# Editing a minibinder against antitermination protein Q

Target, putative antitermination protein Q from Escherichia coli: MRDIQMVLERWGAWAASGNTGVDYSPIAAGFKGLLPSTAKPRPACSDDDGLIIENCLTRLKKKKPDEYSLLVAHYLLRISKRQIARTRKKSEKAIRIEMQIAEGFIDGCLSMLGVRLEMDDWLPKKVKND

Starting minibinder: SRFDDLANFGRMILLRFVILRKKYKMSPEKAIESTLKKLKGFSEEVKEIYRRKIEELGEEGEGLSKKEENELVEKLAEEIAEEILKLQ

Modelled complex:
Amino acid sequence: MRDIQMVLERWGAWAASGNTGVDYSPIAAGFKGLLPSTAKPRPACSDDDGLIIENCLTRLKKKKPDEYSLLVAHYLLRISKRQIARTRKKSEKAIRIEMQIAEGFIDGCLSMLGVRLEMDDWLPKKVKND
Amino acid sequence: SRFDDLANFGRMILLRFVILRKKYKMSPEKAIESTLKKLKGFSEEVKEIYRRKIEELGEEGEGLSKKEENELVEKLAEEIAEEILKLQ
Repeated sequence: MRDIQMVLERWGAWAASGNTGVDYSPIAAGFKGLLPSTAKPRPACSDDDGLIIENCLTRLKKKKPDEYSLLVAHYLLRISKRQIARTRKKSEKAIRIEMQIAEGFIDGCLSMLGVRLEMDDWLPKKVKND
Repeated sequence: SRFDDLANFGRMILLRFVILRKKYKMSPEKAIESTLKKLKGFSEEVKEIYRRKIEELGEEGEGLSKKEENELVEKLAEEIAEEILKLQ
């Protein structure tokens, strides 16, 4: 089973490079003043993987823009779930649930497309808990 | 929808061109040819639609802000989708 959280972490690092041609500034403006002052370099995914994941995120953006902005805020902008909850005036539990729904949407998109990511050869699989 | 699927794929192809130009500093000619290799299973008519739109992106995209470039990519992706649907 794919670890969608690790996948999105790698997408976020790739997207943060700024050389992707995608404009995330509208979402960043909604969190102005909350961006981390120092960001450590993170391992990024390949460009091919990044573009596949971006396609899935575009699908989410069209259907559920608030969930799309949640993934961008957390994985690209590195804003904690706690701080997102404060900004949206919701509980942390509500944000964690919304995050899981958004993550599940992206994981579902990848499964429905039948795509294999380059990082699938490298990343540890989640142990099935069910 | 079929239009949305075609536009999403076209957007992915156009963004690949942007990456080749900005991140890898490929010449326009080499970036176009490398991008078109992603279309090897497509008809020559479809490849020509992509070539024209990628060339337009390269020419009209010079000097644009990130916001403006993203808007141009979105516009061109929709135009690609429209032209492919008209080939029916």

The target site combines a loop, Gly18 to Asp23, with helical residues: Trp14 and a stretch running from acidic Asp47 and Asp48, past hydrophobic Leu51, to basic Arg59 and Lys62. The binder lays helix 1 across this surface, while helix 4 meets the loop.

Every structure and binding outcome here is computed, not measured. Each round edits the current lead, initially the starting design, and is compared with it.

## Round 1: N70S

What is the predicted binding outcome of N70S? An improvement, making this the current lead. On binder helix 4, Asn70 hydrogen-bonds to the backbone of target Gly21 and rests against target Asp23. The smaller serine only grazes that loop, so the contacts do not explain the gain.

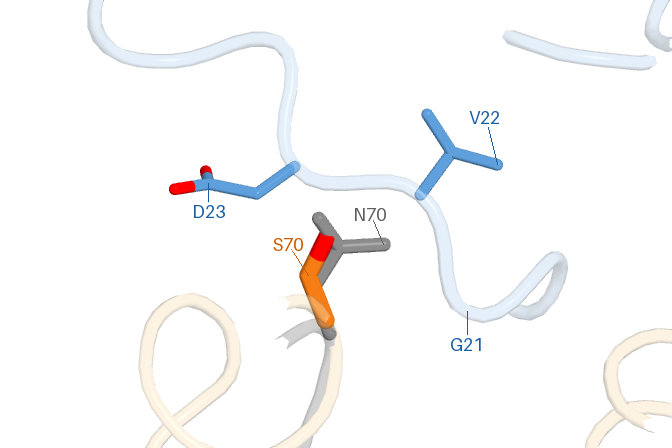
N70S beside target Gly21, Val22 and Asp23, with the old side chain gray, the new one orange and target residues blue. Here and below, any dashes link polar atoms that lie close in one sampled model; the description keeps to bonds found in a majority of the models.

## Round 2: R11F

What does R11F do to predicted affinity? It lowers it sharply, and the edit is dropped. Arg11, on binder helix 1, forms a salt bridge with target Glu54 and a hydrogen bond with target Thr58. Phenylalanine can make neither, which probably explains the loss.

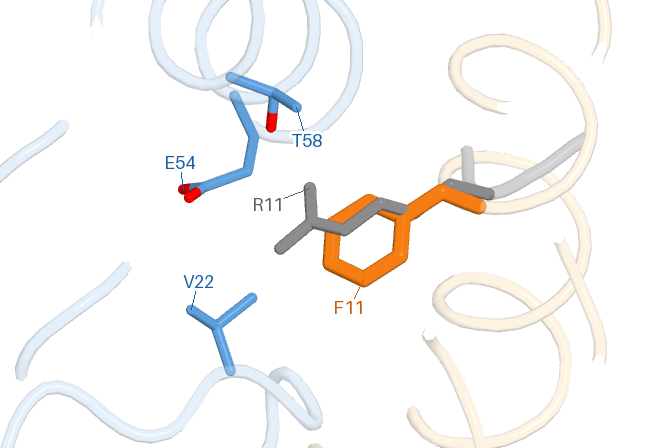
R11F with target Val22, Glu54 and Thr58.

## Round 3: S34G

Does S34G loosen the binder's modelled hold? No, the hold is essentially unaffected, and the current lead stays. Neither serine nor glycine at this helix 2 position keeps contact with the target.

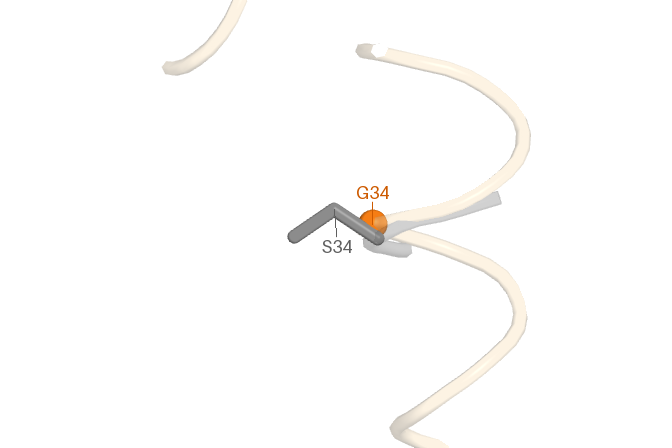
S34G, with no target residue close enough to draw.

## Round 4: L15H

Would L15H strengthen the predicted grip? No, it weakens it greatly, so Leu15 stays. This helix 1 leucine nestles against target Gly21, Val22 and Leu51. Histidine reaches only the loop, while binder Arg11 loses its bonds and sits near the like-charged target Lys62. A polar ring seems to suit this hydrophobic patch poorly.

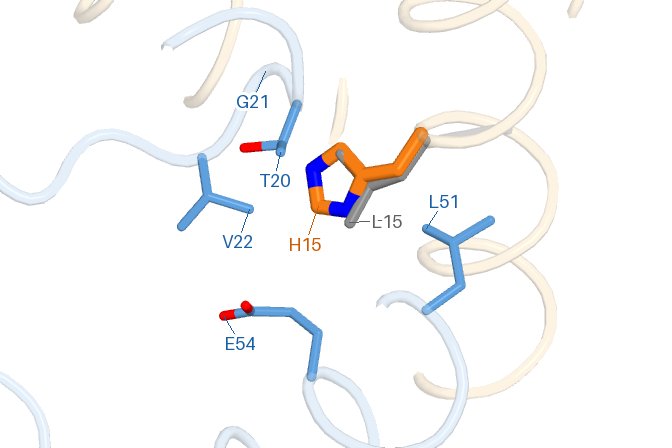
L15H with target Gly21, Val22, Leu51 and Glu54.

## Round 5: I19S

How does predicted binding respond to I19S? With a large reduction, and the edit is discarded. In the current lead, helix 1's Ile19 fits against target Trp14, Thr20 and Leu51. Small, polar serine presumably cannot fill that space, though the variant's placement is too uncertain to show its contacts.

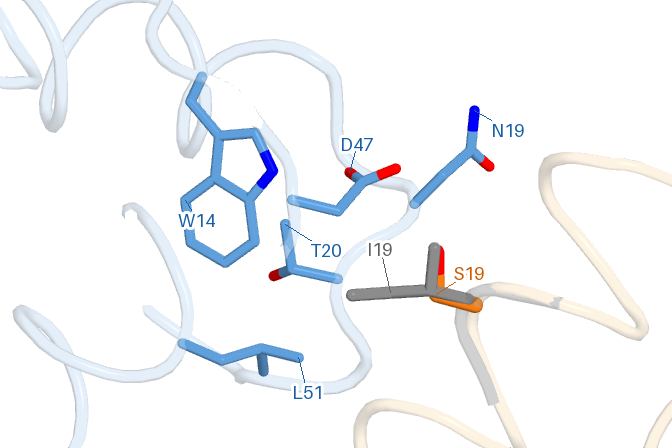
I19S laid onto the earlier design's pose, with target Trp14, Thr20 and Leu51.

## Round 6: D5N and N8Q

What do D5N and N8Q do to computed affinity? They lower it, and neither is kept. On binder helix 1, Asn5 replaces a salt bridge to target Arg59 with a hydrogen bond. Gln8 also turns to Arg59, abandoning Asn8's hydrogen bonds to target Lys62 and, through backbone, Asn55. Either edit could be responsible.

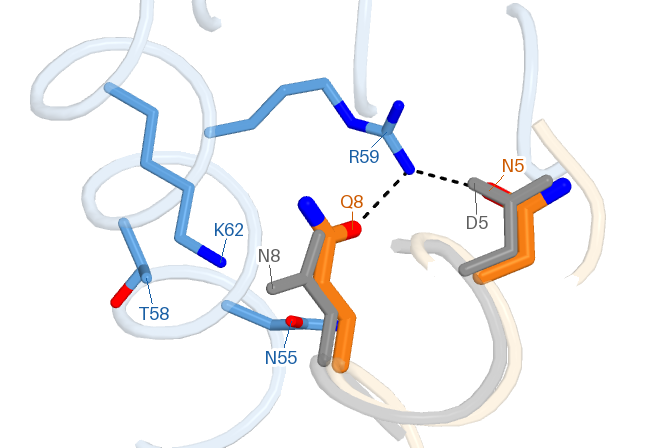
D5N and N8Q with target Asn55, Thr58, Arg59 and Lys62.

## Round 7: F9Q

Does F9Q reduce the predicted hold? No, it hardly changes, and the current lead stands. Phe9, on helix 1, merely brushes target Asn55, and glutamine has no lasting contact. Binder Met12 gains packing against target Glu54 and Asn55, without evident benefit.

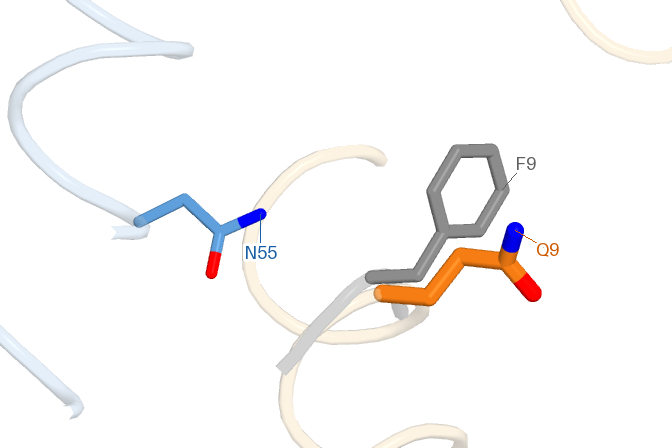
F9Q beside target Asn55.

## Round 8: E69Q and S70N

Would E69Q with S70N strengthen the modelled grip? No, the pair weakens it and is set aside. On helix 4, Gln69 loses glutamate's faint touch on target Gly21. The restored Asn70 leans on target Asp23 without its original hydrogen bond. This agrees with round 1's preference for serine, although E69Q may contribute.

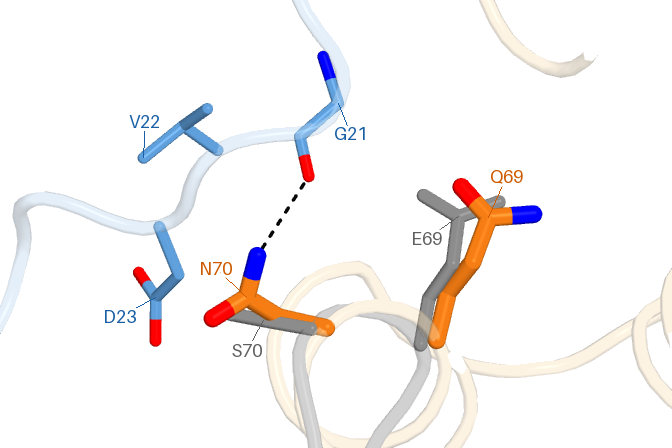
E69Q and S70N with target Gly21, Val22 and Asp23.

## Round 9: N8P

What is the expected binding outcome of N8P? An improvement, and the variant becomes the current lead. Binder position 8 trades its hydrogen bonds to target Asn55 and Lys62 for packing against Thr58 and Arg59. Proline often disrupts helices, but near the start of helix 1 its rigid ring may supply a snug fit.

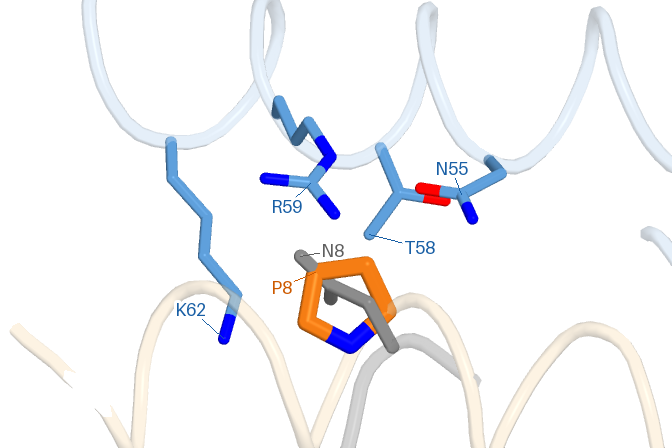
N8P with target Asn55, Thr58, Arg59 and Lys62.

## Round 10: L85A

What does L85A do to predicted affinity? It lowers it, so Leu85 remains. Neither side chain at this helix 4 position engages the target. Elsewhere, binder Glu78 gains a salt bridge to target Lys62, while binder Met12 leaves target Ile52. Leucine may support the binder's fold, but the contacts cannot settle this.

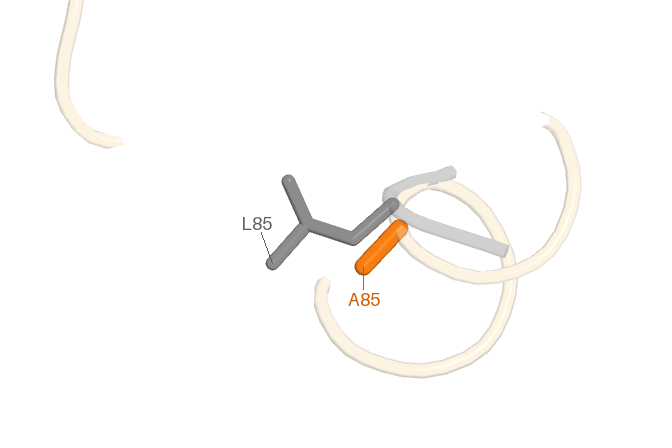
L85A, with no target residue within drawing range.

## Round 11: F9I and L15K

Do F9I and L15K reduce the computed hold? Yes, severely, and both are dropped. Binder Ile9 skims target Asn55 as phenylalanine does. Binder Lys15 keeps target Leu51 but loses Gly21 and Val22, and the salt bridges from binder Asp5 and Arg11 disappear. Given round 4, charge at hydrophobic position 15 is the likelier cause, though it is not tested alone.

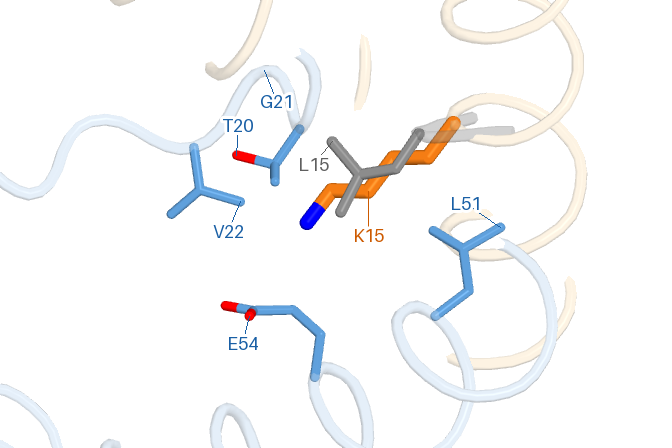
L15K with target Gly21, Val22, Leu51 and Glu54.

## Round 12: E71K

Would E71K strengthen the predicted grip? No, binding stays roughly where it is, and the edit is not adopted. This helix 4 position has no stable target contact with either charge. A salt bridge appears between binder Glu74 and target Lys61 but brings no clear advantage.

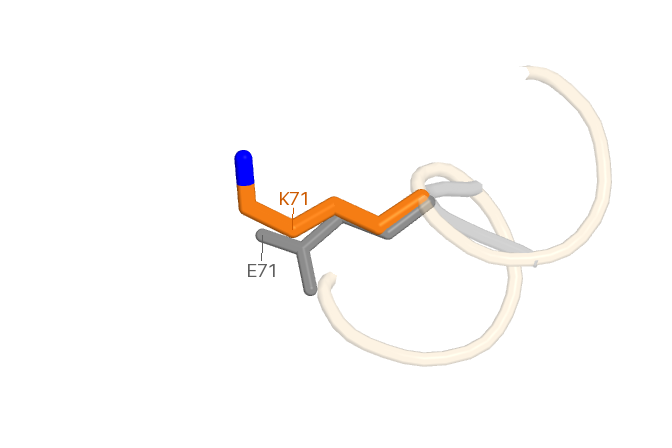
E71K, with no target residue near enough to show.

## Round 13: D4Y

What is the modelled binding outcome of D4Y? A large reduction, so Asp4 stays. Early in helix 1, aspartate only just reaches target Arg59. Tyrosine finds no steady partner, and binder Pro8 slips off target Thr58. A short acid may better suit this basic region, though so faint a contact hardly explains so large a loss.

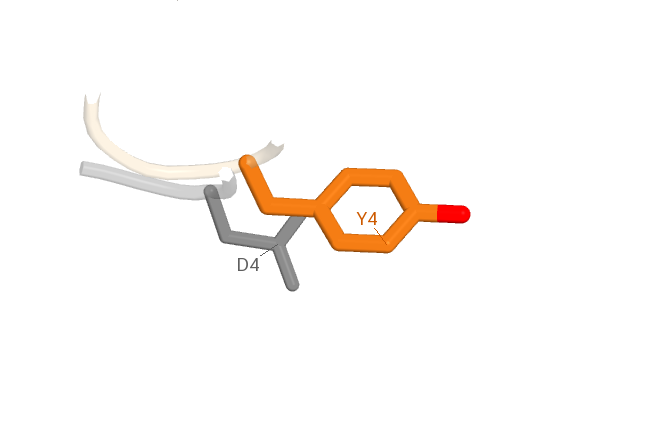
D4Y, with no target residue close enough to draw.

## Round 14: D4E and R11P

What do D4E and R11P do to expected affinity? They lower it steeply, and neither is retained. The binder adopts a different pose, with Glu4 off the target and Pro11 against target Arg59. Arginine's bonds to target Glu54 and Thr58 are gone, as in round 2, and proline may distort helix 1 here. The edits' effects cannot be separated.

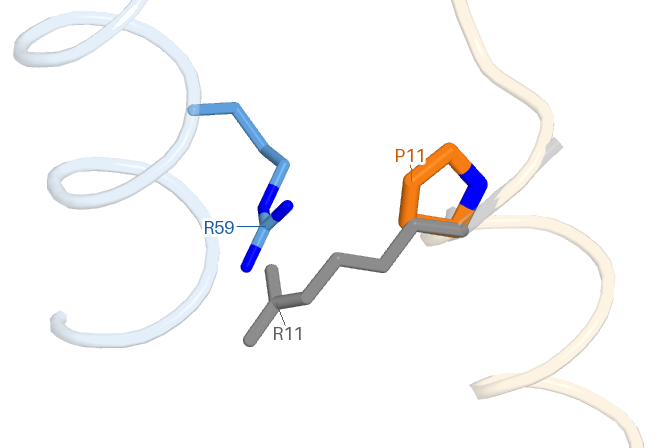
R11P with target Arg59, the old binder laid onto the new pose.

## Round 15: D5Y and P8V

Do D5Y and P8V loosen the predicted hold? Yes, greatly, and the current lead is unchanged. Binder Tyr5 lies against target Arg59 but cannot form aspartate's salt bridge. Binder Val8 spreads beyond proline's partners to target Asn55 and Lys62. Wider packing apparently fails to offset the lost charge, the lost ring, or both.

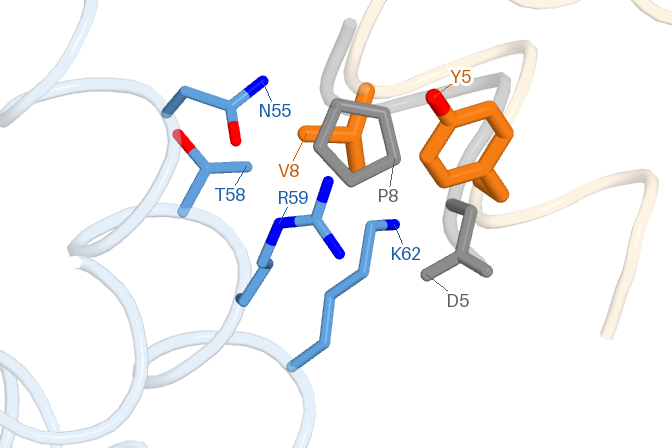
D5Y and P8V with target Asn55, Thr58, Arg59 and Lys62.

## Round 16: P8S

Would P8S strengthen the computed grip? No, it weakens it greatly, so Pro8 stays. Serine makes only glancing contact with target Asn55, Thr58 and Arg59. This single edit suggests that proline's packing, rigidity or both matter at binder position 8.

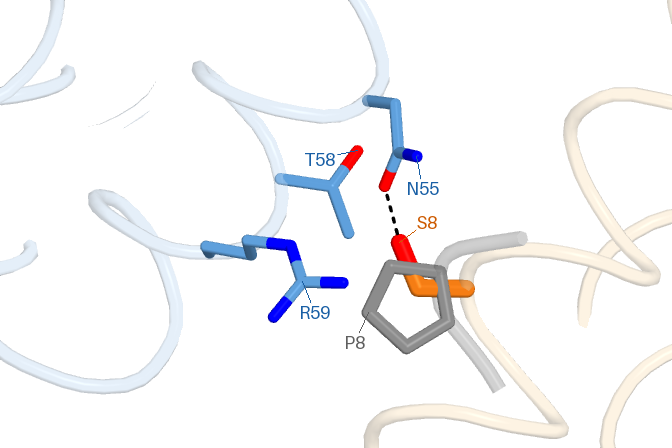
P8S with target Asn55, Thr58 and Arg59.

## Round 17: F9N and E74D

What is the predicted binding outcome of F9N with E74D? An improvement, and both edits join the current lead. Binder Asn9 hydrogen-bonds to target Asn55 and Arg59, turning phenylalanine's marginal touch into a polar match that the longer glutamine misses. Position 74, on helix 4, has no steady target contact before or after. Binder Tyr24 also regains packing on target Asp47, while binder Leu15 leaves target Leu51. Asn9 plausibly drives the gain, but no variant isolates it.

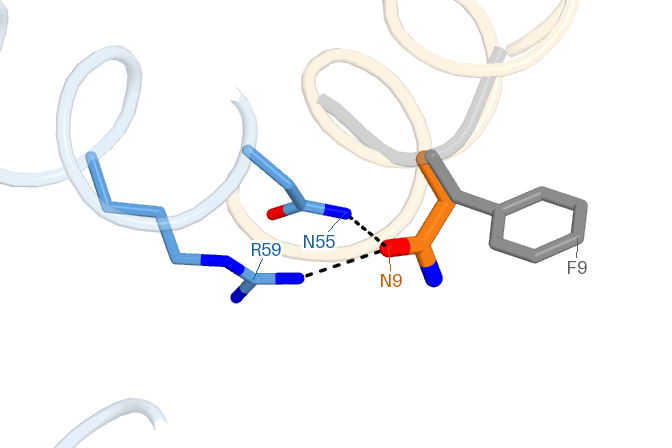
F9N with target Asn55 and Arg59.

## What this target wants

The best design carries N8P, F9N, N70S and E74D. It is predicted to bind far better than the start, with a confidently modelled interface.

Final sequence: SRFDDLAPNGRMILLRFVILRKKYKMSPEKAIESTLKKLKGFSEEVKEIYRRKIEELGEEGEGLSKKEESELVDKLAEEIAEEILKLQ

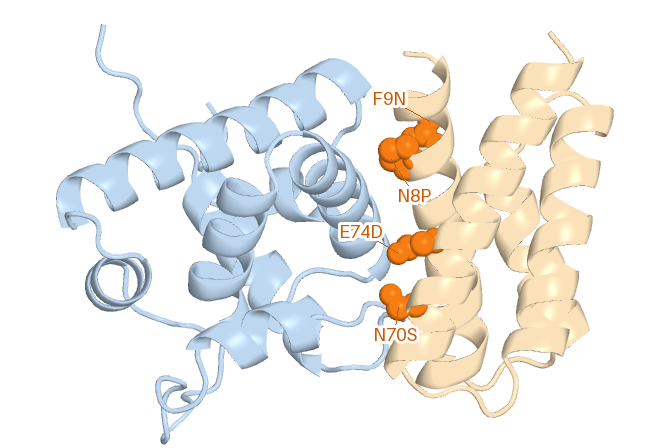
The final complex, with the target pale blue, the binder pale orange and side chains that differ from the start as orange spheres.

The predictions favor a hydrophobic center on binder helix 1: Leu15 against target Gly21 and Val22, and Ile19 against target Trp14, Thr20 and Leu51. Binder Met12, never edited, also covers target Leu51.

Around that center, they favor complementary charges. Binder Arg11 pairs with target Glu54, and binder Asp4 and Asp5 with target Lys62 and Arg59. Near the helix's start, compact Pro8 and hydrogen-bonding Asn9 suit the surface around target Asn55, Thr58 and Arg59, while helix 4 does better with a small serine at 70. Other contacts persist but go untested: binder Arg16 with target Asp48, binder Lys23 and Tyr24 with target Asp47, and binder Lys66 with the target loop.

The predictions disfavor polar or charged side chains at binder positions 15 and 19, replacing Arg11 or Pro8, giving up the aspartates at 4 and 5, and trimming Leu85, even though it lies outside the interface.